Amino acid replacements in a minibinder designed against a ThuA-like domain-containing protein

The target was a ThuA-like domain-containing protein, with the sequence: MATIDRTDVLIWWEHVAHDEITDETVHRIEERVRDGMGIILLHSAKDSPVFSSLLGTTGESKWDNNGSREYLWAVDPSHPIARGLDECIEIPDAATYGEPFDIPEPDSLVFTSWFEGGDVFRSGVCFRHGAGKIFYFRPGDEEYPIYHHDEVRQILRNAVDWASPVESA

The starting binder had the sequence: GRYTFYVVRDGERLTLELRDADDRLVDRKVADADDPRPALLRSRDRRYFFYDPRRGTLSVVGLRPAEVTLRERR

Co-folded model of the target and the binder:
């Protein structure tokens, strides 16, 4: 029973309808992360009150729904989240995101996107909040097809493992 | 930190050099001038320099802001 809390990782992905999330839910999630729960924030979750509660910034960035090719680079290949990945992952037909990205200085920058046309974005960043580990991962799709991409699935598996506080013997 | 990014063109071949404020070589790559993919050069202080060979443009990202000057050499 007690070890379940140390292995808990919440994956948070949120639709545009922000008024459906209560302050109580936001506060509960923040408390759980502060107490050691890992959290993985995906794509549009940067616009969620959960994001700003944990990080203290707006998460604002540039974006354009233009369907550009995205080159996702594992710029810190030694990081556990980058384990077993090619250096560069091509994602066709992505919405373009661009710096500046309103976040605090990350503990680690694992992935950077370069979009056709020259925009760059810190697409895989790590933080802590109290005892909890936070990973934000920008690649995503409103219709869910990117989560079937083998290398994206590997990133998410690695992120869950990294965010878990329990070491295996 | 301050960096200078040099592009040395020899026909269709580009030699890309990242140098620090003391003109010390930090990273070097070779690229084709018509490559659709960017070339990535790295600094030791976790800055990432993406050069687009086709457009001749440089984009920089990292944990902290960096100043960079792009220069072409012969």
């Amino acid at each position: 029973m007690a070890t379940i809390d140390r292995t808990d990782v919440l994956i948070w992905w949120e639709h545009v309808a922000h008024d459906e999330i209560t302050d109580e839910t936001v506060h509960r999630i923040e408390e759980r992360v502060r107490d050691g729960m890992g959290i993985i924030l995906l794509h549009s979750a940067k616009d969620s009150p959960v994001f700003s509660s944990l990080l203290g910034t707006t998460g604002e960035s540039k974006w354009d729904n233009n369907g550009s090719r995205e080159y996702l680079w594992a710029v810190d290949p030694s990081h556990p989240i980058a384990r077993g990945l090619d250096e560069c992952i091509e994602i066709p037909d992505a919405a373009t995101y661009g710096e500046p990205f309103d976040i605090p200085e990350p503990d680690s920058l694992v992935f950077t996107s370069w979009f056709e046309g020259g925009d760059v974005f810190r697409s895989g960043v790590c933080f802590r909040h109290g005892a909890g580990k936070i990973f934000y991962f920008r690649p995503g799709d409103e219709e869910y097809p990117i989560y079937h991409h083998d290398e994206v699935r590997q990133i998410l598996r690695n992120a869950v493992d990294w965010a878990s506080p329990v070491e295996s013997a | 930190g301050r960096y200078t990014f040099y592009v040395v063109r020899d026909g269709e071949r580009l030699t890309l050099e990242l140098r620090d404020a003391d003109d010390r070589l930090v990273d070097r790559k070779v690229a084709d001038a018509d490559d659709p993919r960017p070339a990535l050069l790295r600094s030791r202080d976790r800055r990432y320099f993406f050069y687009d060979p086709r457009r001749g443009t440089l984009s920089v990202v990292g944990l902290r802001p960096a100043e960079v000057t792009l220069r072409e050499r012969r």

All structures and binding outcomes below come from computational prediction, not from measurement.

The first mutant carried tryptophan in place of the binder's Tyr48 and tyrosine in place of Arg64, and was predicted to bind more weakly than the starting design. Trp48 lay against the target's Val75 and Leu109, as tyrosine had, and added a hydrogen bond to the Val75 backbone. Tyr64 stayed beside the target's Glu105 and hydrogen-bonded to it. Losing a positive charge near this glutamate, or the contact between the binder's Val61 and the target's Glu99, may have outweighed the new bonds. The starting design remained the template, the best design so far and the basis for further replacements.

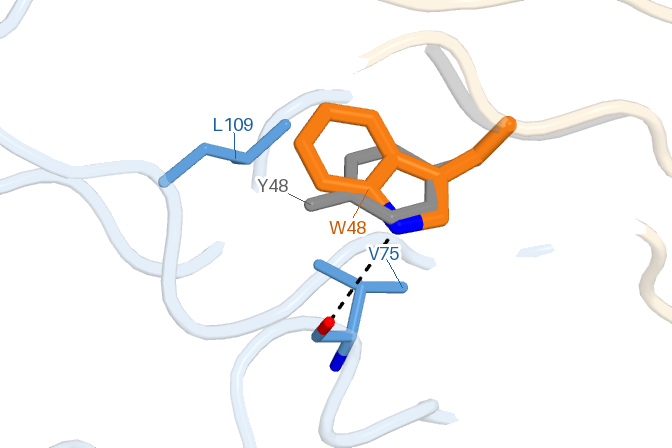
Tryptophan in place of Tyr48 near Val75 and Leu109, with the old side chain in gray, the new one in orange and target residues in blue. These views use one predicted model apiece and draw its polar contacts as dashes; the text goes by what most predictions agree on, which may be fewer bonds.

Valine in place of Phe50, together with arginine in place of Glu72, was predicted to improve binding. Phe50, on the binder's fifth strand, had touched the target's Trp73, Thr112 and Trp114; valine retained the tryptophans, and position 72 had no steady target contact before or after. The binder's Arg54 gained a salt bridge to the target's Glu116, although Arg42 lost its bridge to the target's Glu87. A compact side chain may have seated better against the bulky rings, but the added positive charge could also have contributed. This mutant became the template.

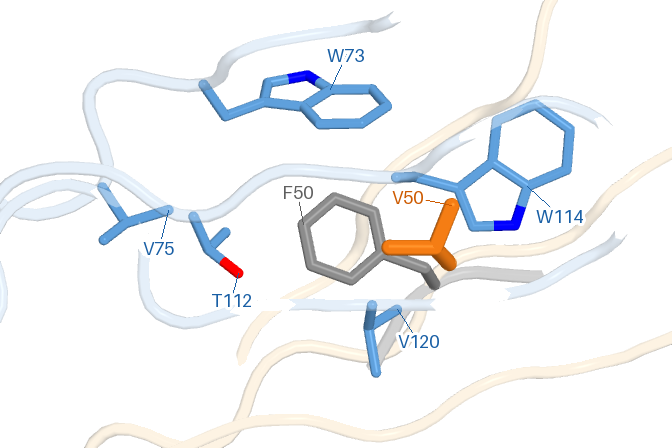
Valine in place of Phe50, with the target's Trp73, Thr112 and Trp114.

With phenylalanine in place of Val60 and proline in place of Val61, the binder was predicted to bind much more weakly. Phe60 lost valine's marginal contact with the target's Val120, and Pro61 exchanged the target's Thr112 for Glu99 and Arg122 while still touching Val120. The binder's Ser59 also lost its hydrogen bond to the backbone of the target's Gly118. Proline lacks a backbone NH and may have distorted the sixth strand, which carried these binder residues. The template was retained.

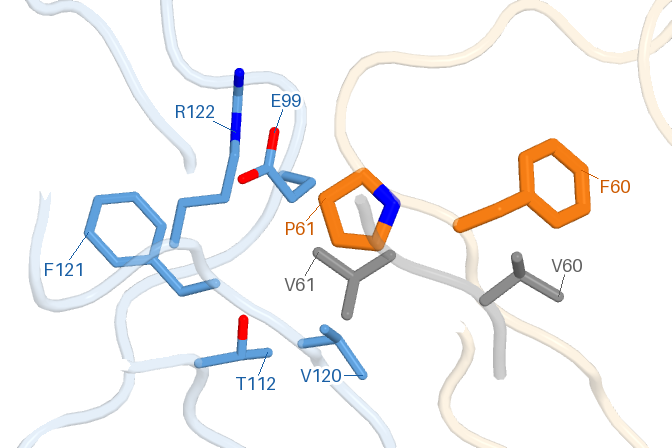
Proline in place of Val61 and phenylalanine in place of Val60, near the target's Thr112, Val120 and Arg122.

Isoleucine in place of Leu40 and tyrosine in place of Leu63 left predicted binding about the same. Ile40, similar to leucine in size and hydrophobicity, preserved the contact with the target's Trp73. Tyr63 kept the target's Pro106 and Leu109, reached Ser108 and hydrogen-bonded to the Leu109 backbone. The added contacts brought no net benefit, and neither replacement was kept.

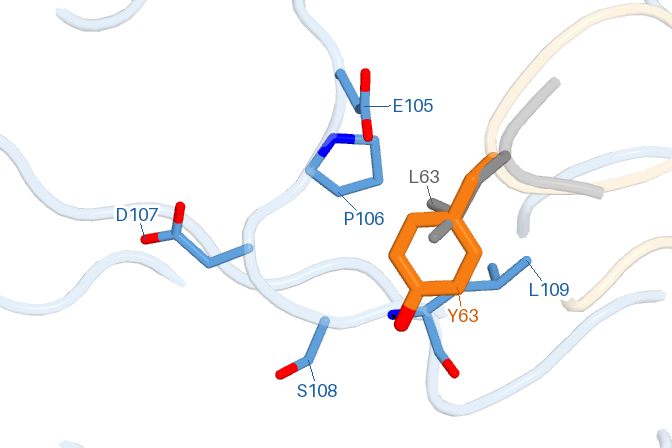
Tyrosine in place of Leu63, beside the target's Pro106, Ser108 and Leu109.

Phenylalanine in place of Leu40 was predicted to impair binding. The ring maintained leucine's contact with the target's Trp73 and extended to Cys88, but the binder's Pro38 and Val50 both lost contact with Trp73. The larger side chain probably crowded its neighbours away from that tryptophan, and the template kept Leu40.

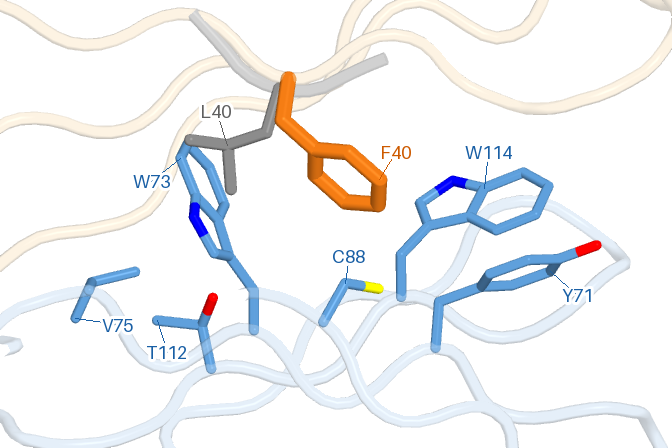
Phenylalanine in place of Leu40, near the target's Trp73 and Cys88.

A mutant with aspartate in place of both Lys29 and Val50 was predicted to bind far more weakly. It could not be placed reliably on the target, so its contacts were unknown. In the template, Lys29 formed a salt bridge with the target's Glu87, and Val50 rested on Trp73 and Trp114. Repelling the glutamate or burying a charge against the aromatic rings could each have been costly. Both replacements were discarded.

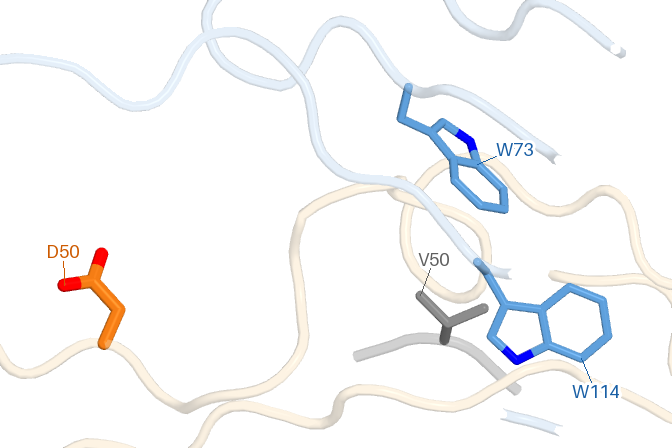
Aspartate in place of Val50, laid onto the template's pose beside the target's Trp73 and Trp114.

Tyrosine in place of Val61 was predicted to impair binding severely. Valine had fitted against the target's Thr112 and Val120, whereas the mutant had no dependable binding mode. The site probably had too little room for an aromatic ring, and valine stayed in the template.

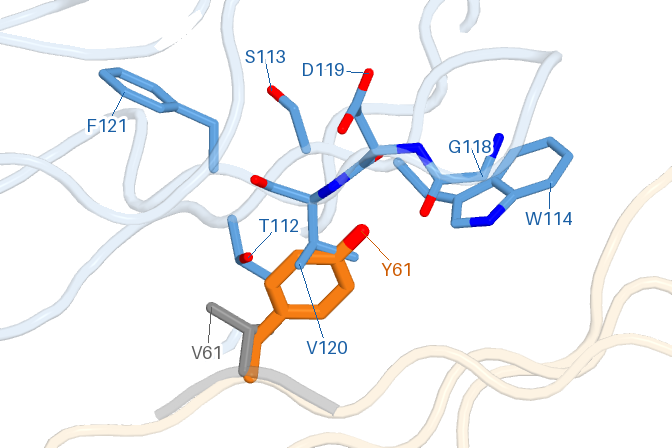
Tyrosine in place of Val61, overlaid on the template's pose near the target's Thr112 and Val120.

The binder with isoleucine in place of Arg42 was predicted to bind much more weakly. Arginine had reached from the fourth strand to hydrogen-bond with the backbone of the target's Val75; isoleucine, shorter and without a side-chain donor, made no lasting contact. The binder's Val61 gained contacts with the target's Glu99 and Arg122, but these apparently did not compensate. Arg42 was retained.

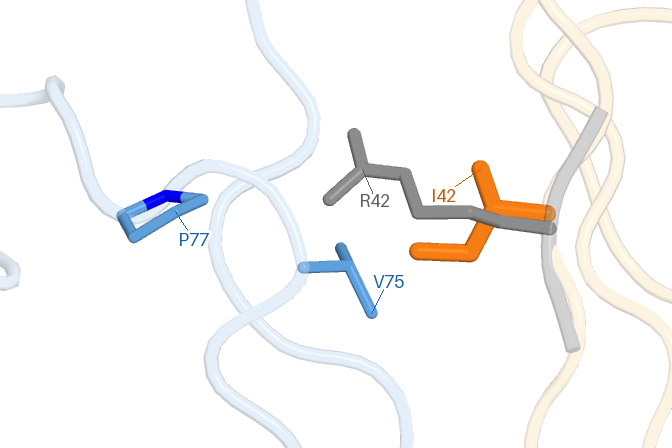
Isoleucine in place of Arg42, with the target's Val75 and Pro77.

Placing tyrosine at the position of Pro38 was predicted to impair binding greatly. This loop proline had nestled against the target's Tyr71, Trp73 and Trp114, and no trustworthy complex was obtained without it. Its small, rigid ring probably both fitted the aromatic cluster and shaped the loop in a way tyrosine could not. The template was unchanged.

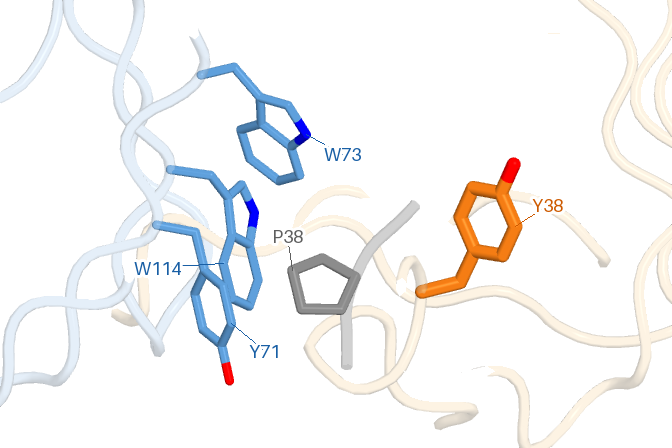
Tyrosine in place of Pro38, laid onto the template's pose by the target's Tyr71, Trp73 and Trp114.

Asparagine in place of Leu63 was predicted to improve binding. Leucine had touched the target's Pro106 and Leu109; asparagine kept Pro106, gave up Leu109, met Glu105 and hydrogen-bonded to Arg122. A small amide apparently suited the charged residues around this binder loop better than leucine or the earlier tyrosine had. This mutant became the template.

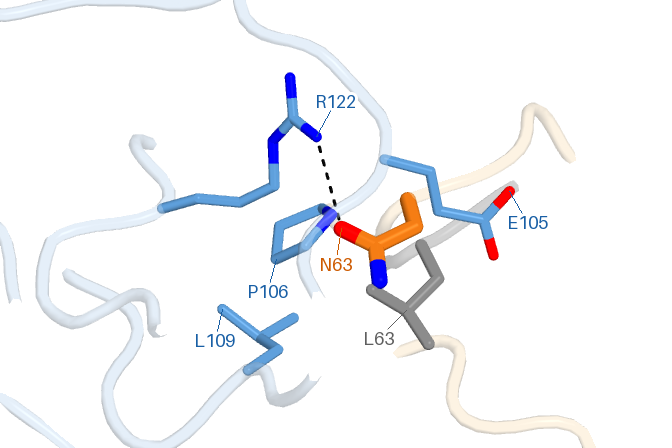
Asparagine in place of Leu63, among the target's Glu105, Pro106, Leu109 and Arg122.

Combining leucine in place of Pro38 with isoleucine in place of Ala39 gave a mutant predicted to bind far more weakly. Its position on the target was uncertain. Pro38 had contacted the target's Tyr71, Trp73 and Trp114, while Ala39 had only grazed Trp73. The result was consistent with a need for proline, although extra bulk at position 39 could also have interfered. Neither replacement was adopted.

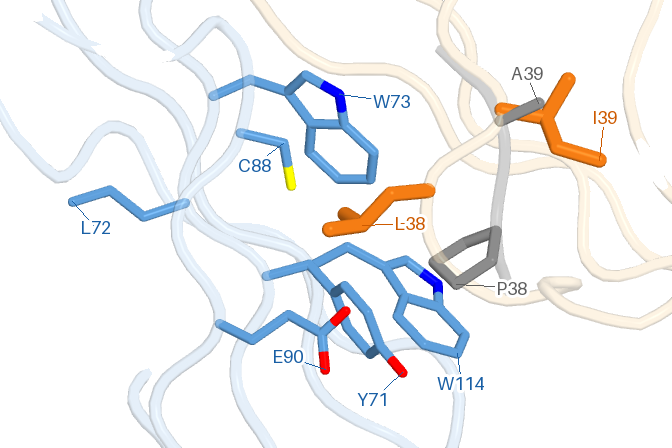
Leucine in place of Pro38 and isoleucine in place of Ala39, overlaid on the template's pose near the target's Tyr71, Trp73 and Trp114.

Tyrosine in place of Arg46 and leucine in place of Tyr48 were together predicted to impair binding strongly. Position 46 had no steady target contact in either form, and Leu48 still met the target's Val75 and Leu109. The local contacts therefore did not explain the result. Farther away, the binder's Arg54, Ser59 and Asn63 lost contact with the target's Glu116, Gly118 and Pro106, respectively, suggesting that the binder had shifted. The template was kept.

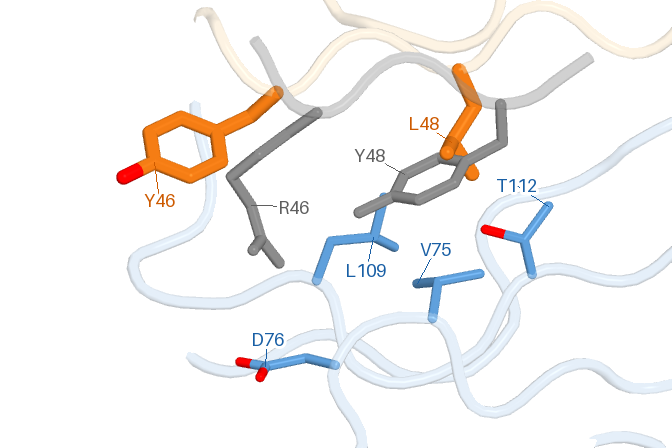
Leucine in place of Tyr48 and tyrosine in place of Arg46, near the target's Val75 and Leu109.

The mutant with serine in place of Arg47 and phenylalanine in place of Tyr48 was predicted to bind more tightly. Position 47 did not engage the target before or after, and Phe48 preserved tyrosine's contacts with the target's nonpolar Val75 and Leu109. The binder's Arg46 now hydrogen-bonded to the Val75 backbone, and Arg42 regained its salt bridge to the target's Glu87. These polar contacts may have accounted for the gain, though it could not be assigned to either replacement. Both entered the template.

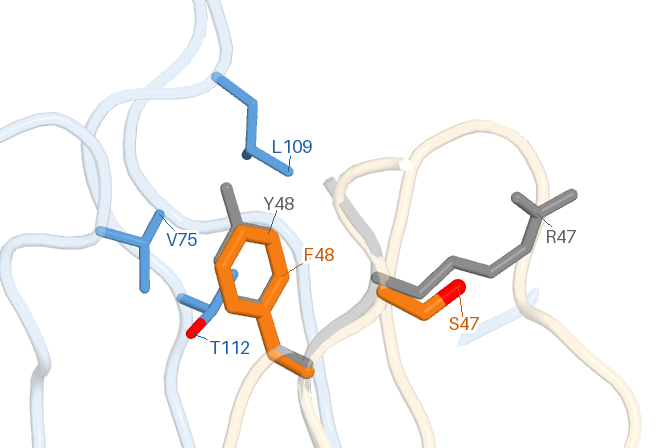
Phenylalanine in place of Tyr48 and serine in place of Arg47, with the target's Val75, Leu109 and Thr112.

With valine in place of Pro38 and leucine in place of Val50, the binder was predicted to bind more weakly. Both new residues still touched the target's Trp73 and Trp114, but Val38 lacked proline's contact with Tyr71, which the binder's Arg37 took up instead. A looser loop or extra bulk at position 50 could have been responsible. The template stayed as it was.

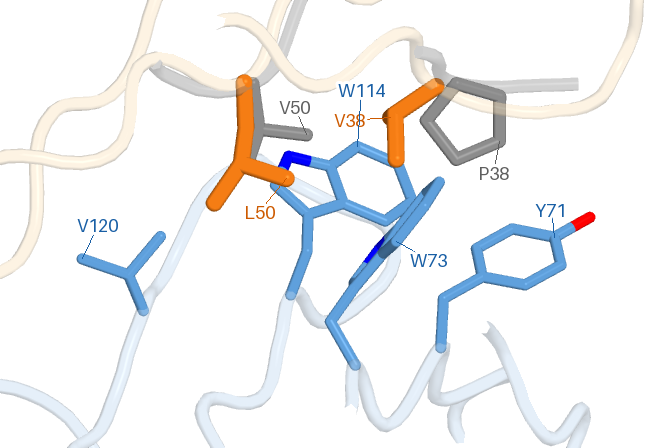
Valine in place of Pro38 and leucine in place of Val50, near the target's Tyr71, Trp73 and Trp114.

Glutamate in place of Arg55, paired with methionine in place of Ser59, was predicted to impair binding severely. The mutant yielded no reliable complex. Arg55 had only brushed the target's Gly117, whereas Ser59 had hydrogen-bonded to the Gly118 backbone. Methionine offered bulk without a hydroxyl, and glutamate may have been repelled by the target's nearby Glu116. Neither was carried forward.

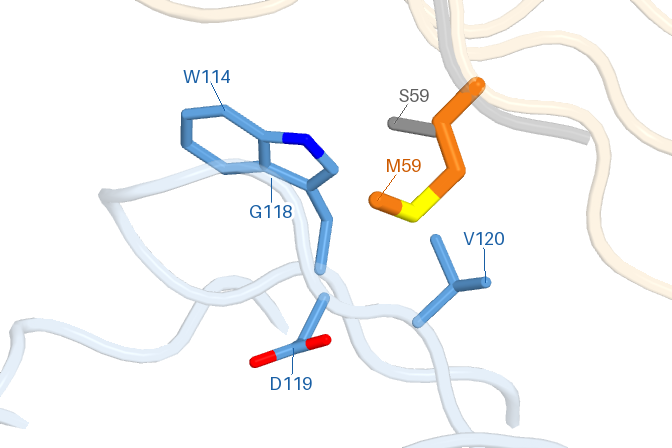
Methionine in place of Ser59, laid onto the template's pose near the target's Trp114, Gly118 and Val120.

Lysine in place of Arg37 made little difference to predicted binding. Arginine had made only glancing contact with the target's Tyr71 and Glu90, while lysine formed a salt bridge with Glu90. The binder's Arg42 lost its bridge to the target's Glu87, which may have offset the gain. The template kept Arg37.

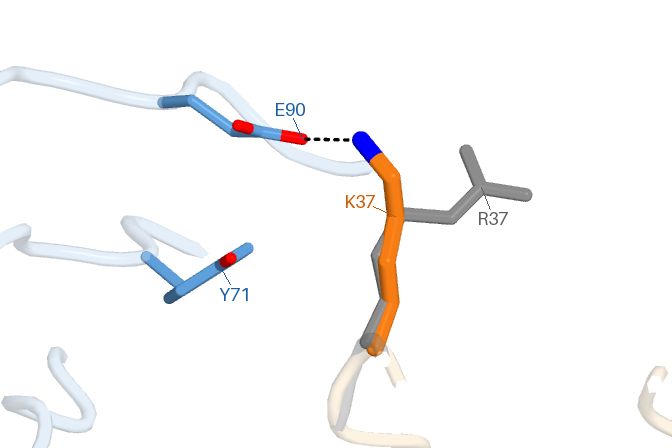
Lysine in place of Arg37, with the target's Tyr71 and Glu90.

A mutant carrying serine in place of Arg46 and methionine in place of Arg64 was predicted to bind much more weakly. Arg46 had hydrogen-bonded to the backbone of the target's Val75 and Leu109, and Arg64 had formed a salt bridge with Glu105. Neither new residue held a target contact, probably because serine was too short and methionine uncharged. The bridge from the binder's Arg42 to the target's Glu87 also disappeared, and the template was retained.

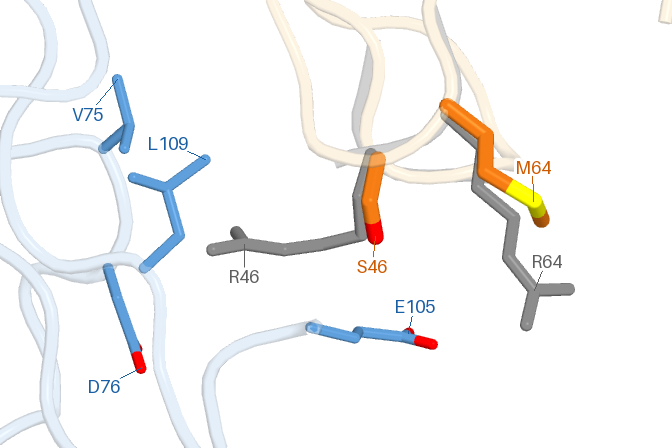
Serine in place of Arg46 and methionine in place of Arg64, near the target's Val75, Glu105 and Leu109.

The best design overall carried Ser47, Phe48, Val50, Asn63 and Arg72. Its interface was modelled with confidence, and it was predicted to bind far more tightly than the starting design.

Its sequence was: GRYTFYVVRDGERLTLELRDADDRLVDRKVADADDPRPALLRSRDRSFFVYDPRRGTLSVVGNRPAEVTLRRRR

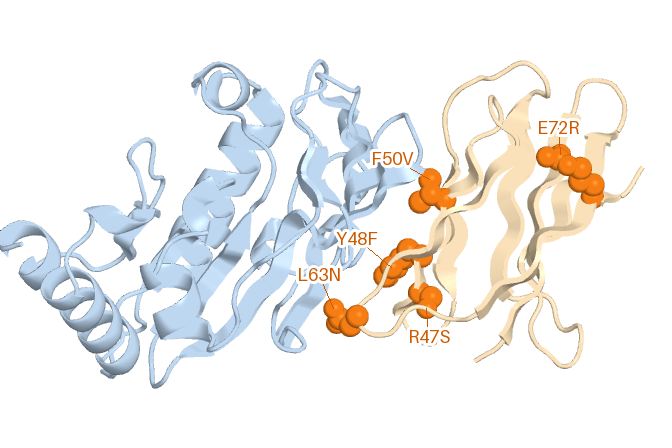
The whole final complex, with the target in pale blue, the binder in pale orange and side chains that differ from the start as orange spheres.

The predictions favored compact, nonpolar binder side chains against the target's strands: Pro38 at Tyr71, Trp73 and Trp114, Leu40 at Trp73, Val50 at Trp73 and Trp114, and Val61 at Thr112, Val120 and Phe121. Phe48 covered the target's Val75 and Leu109, and Asp52 lay against Trp114. Around this core, the predictions favored long, positively charged side chains, with the binder's Arg42 and Arg46 reaching the target's backbone at Val75 and Leu109, and Arg42 and Arg64 pairing with Glu87 and Glu105. Small polar residues served at Ser59 and Asn63, which bonded to the target's Gly118 and Arg122. The predictions disfavored aromatic rings at binder positions 38, 40 and 61 and isoleucine at 42. On the less certain evidence of paired replacements, they also disfavored proline at 61, added negative charge near the target's tryptophans or glutamates, and removal of Ser59, Arg46 or Arg64.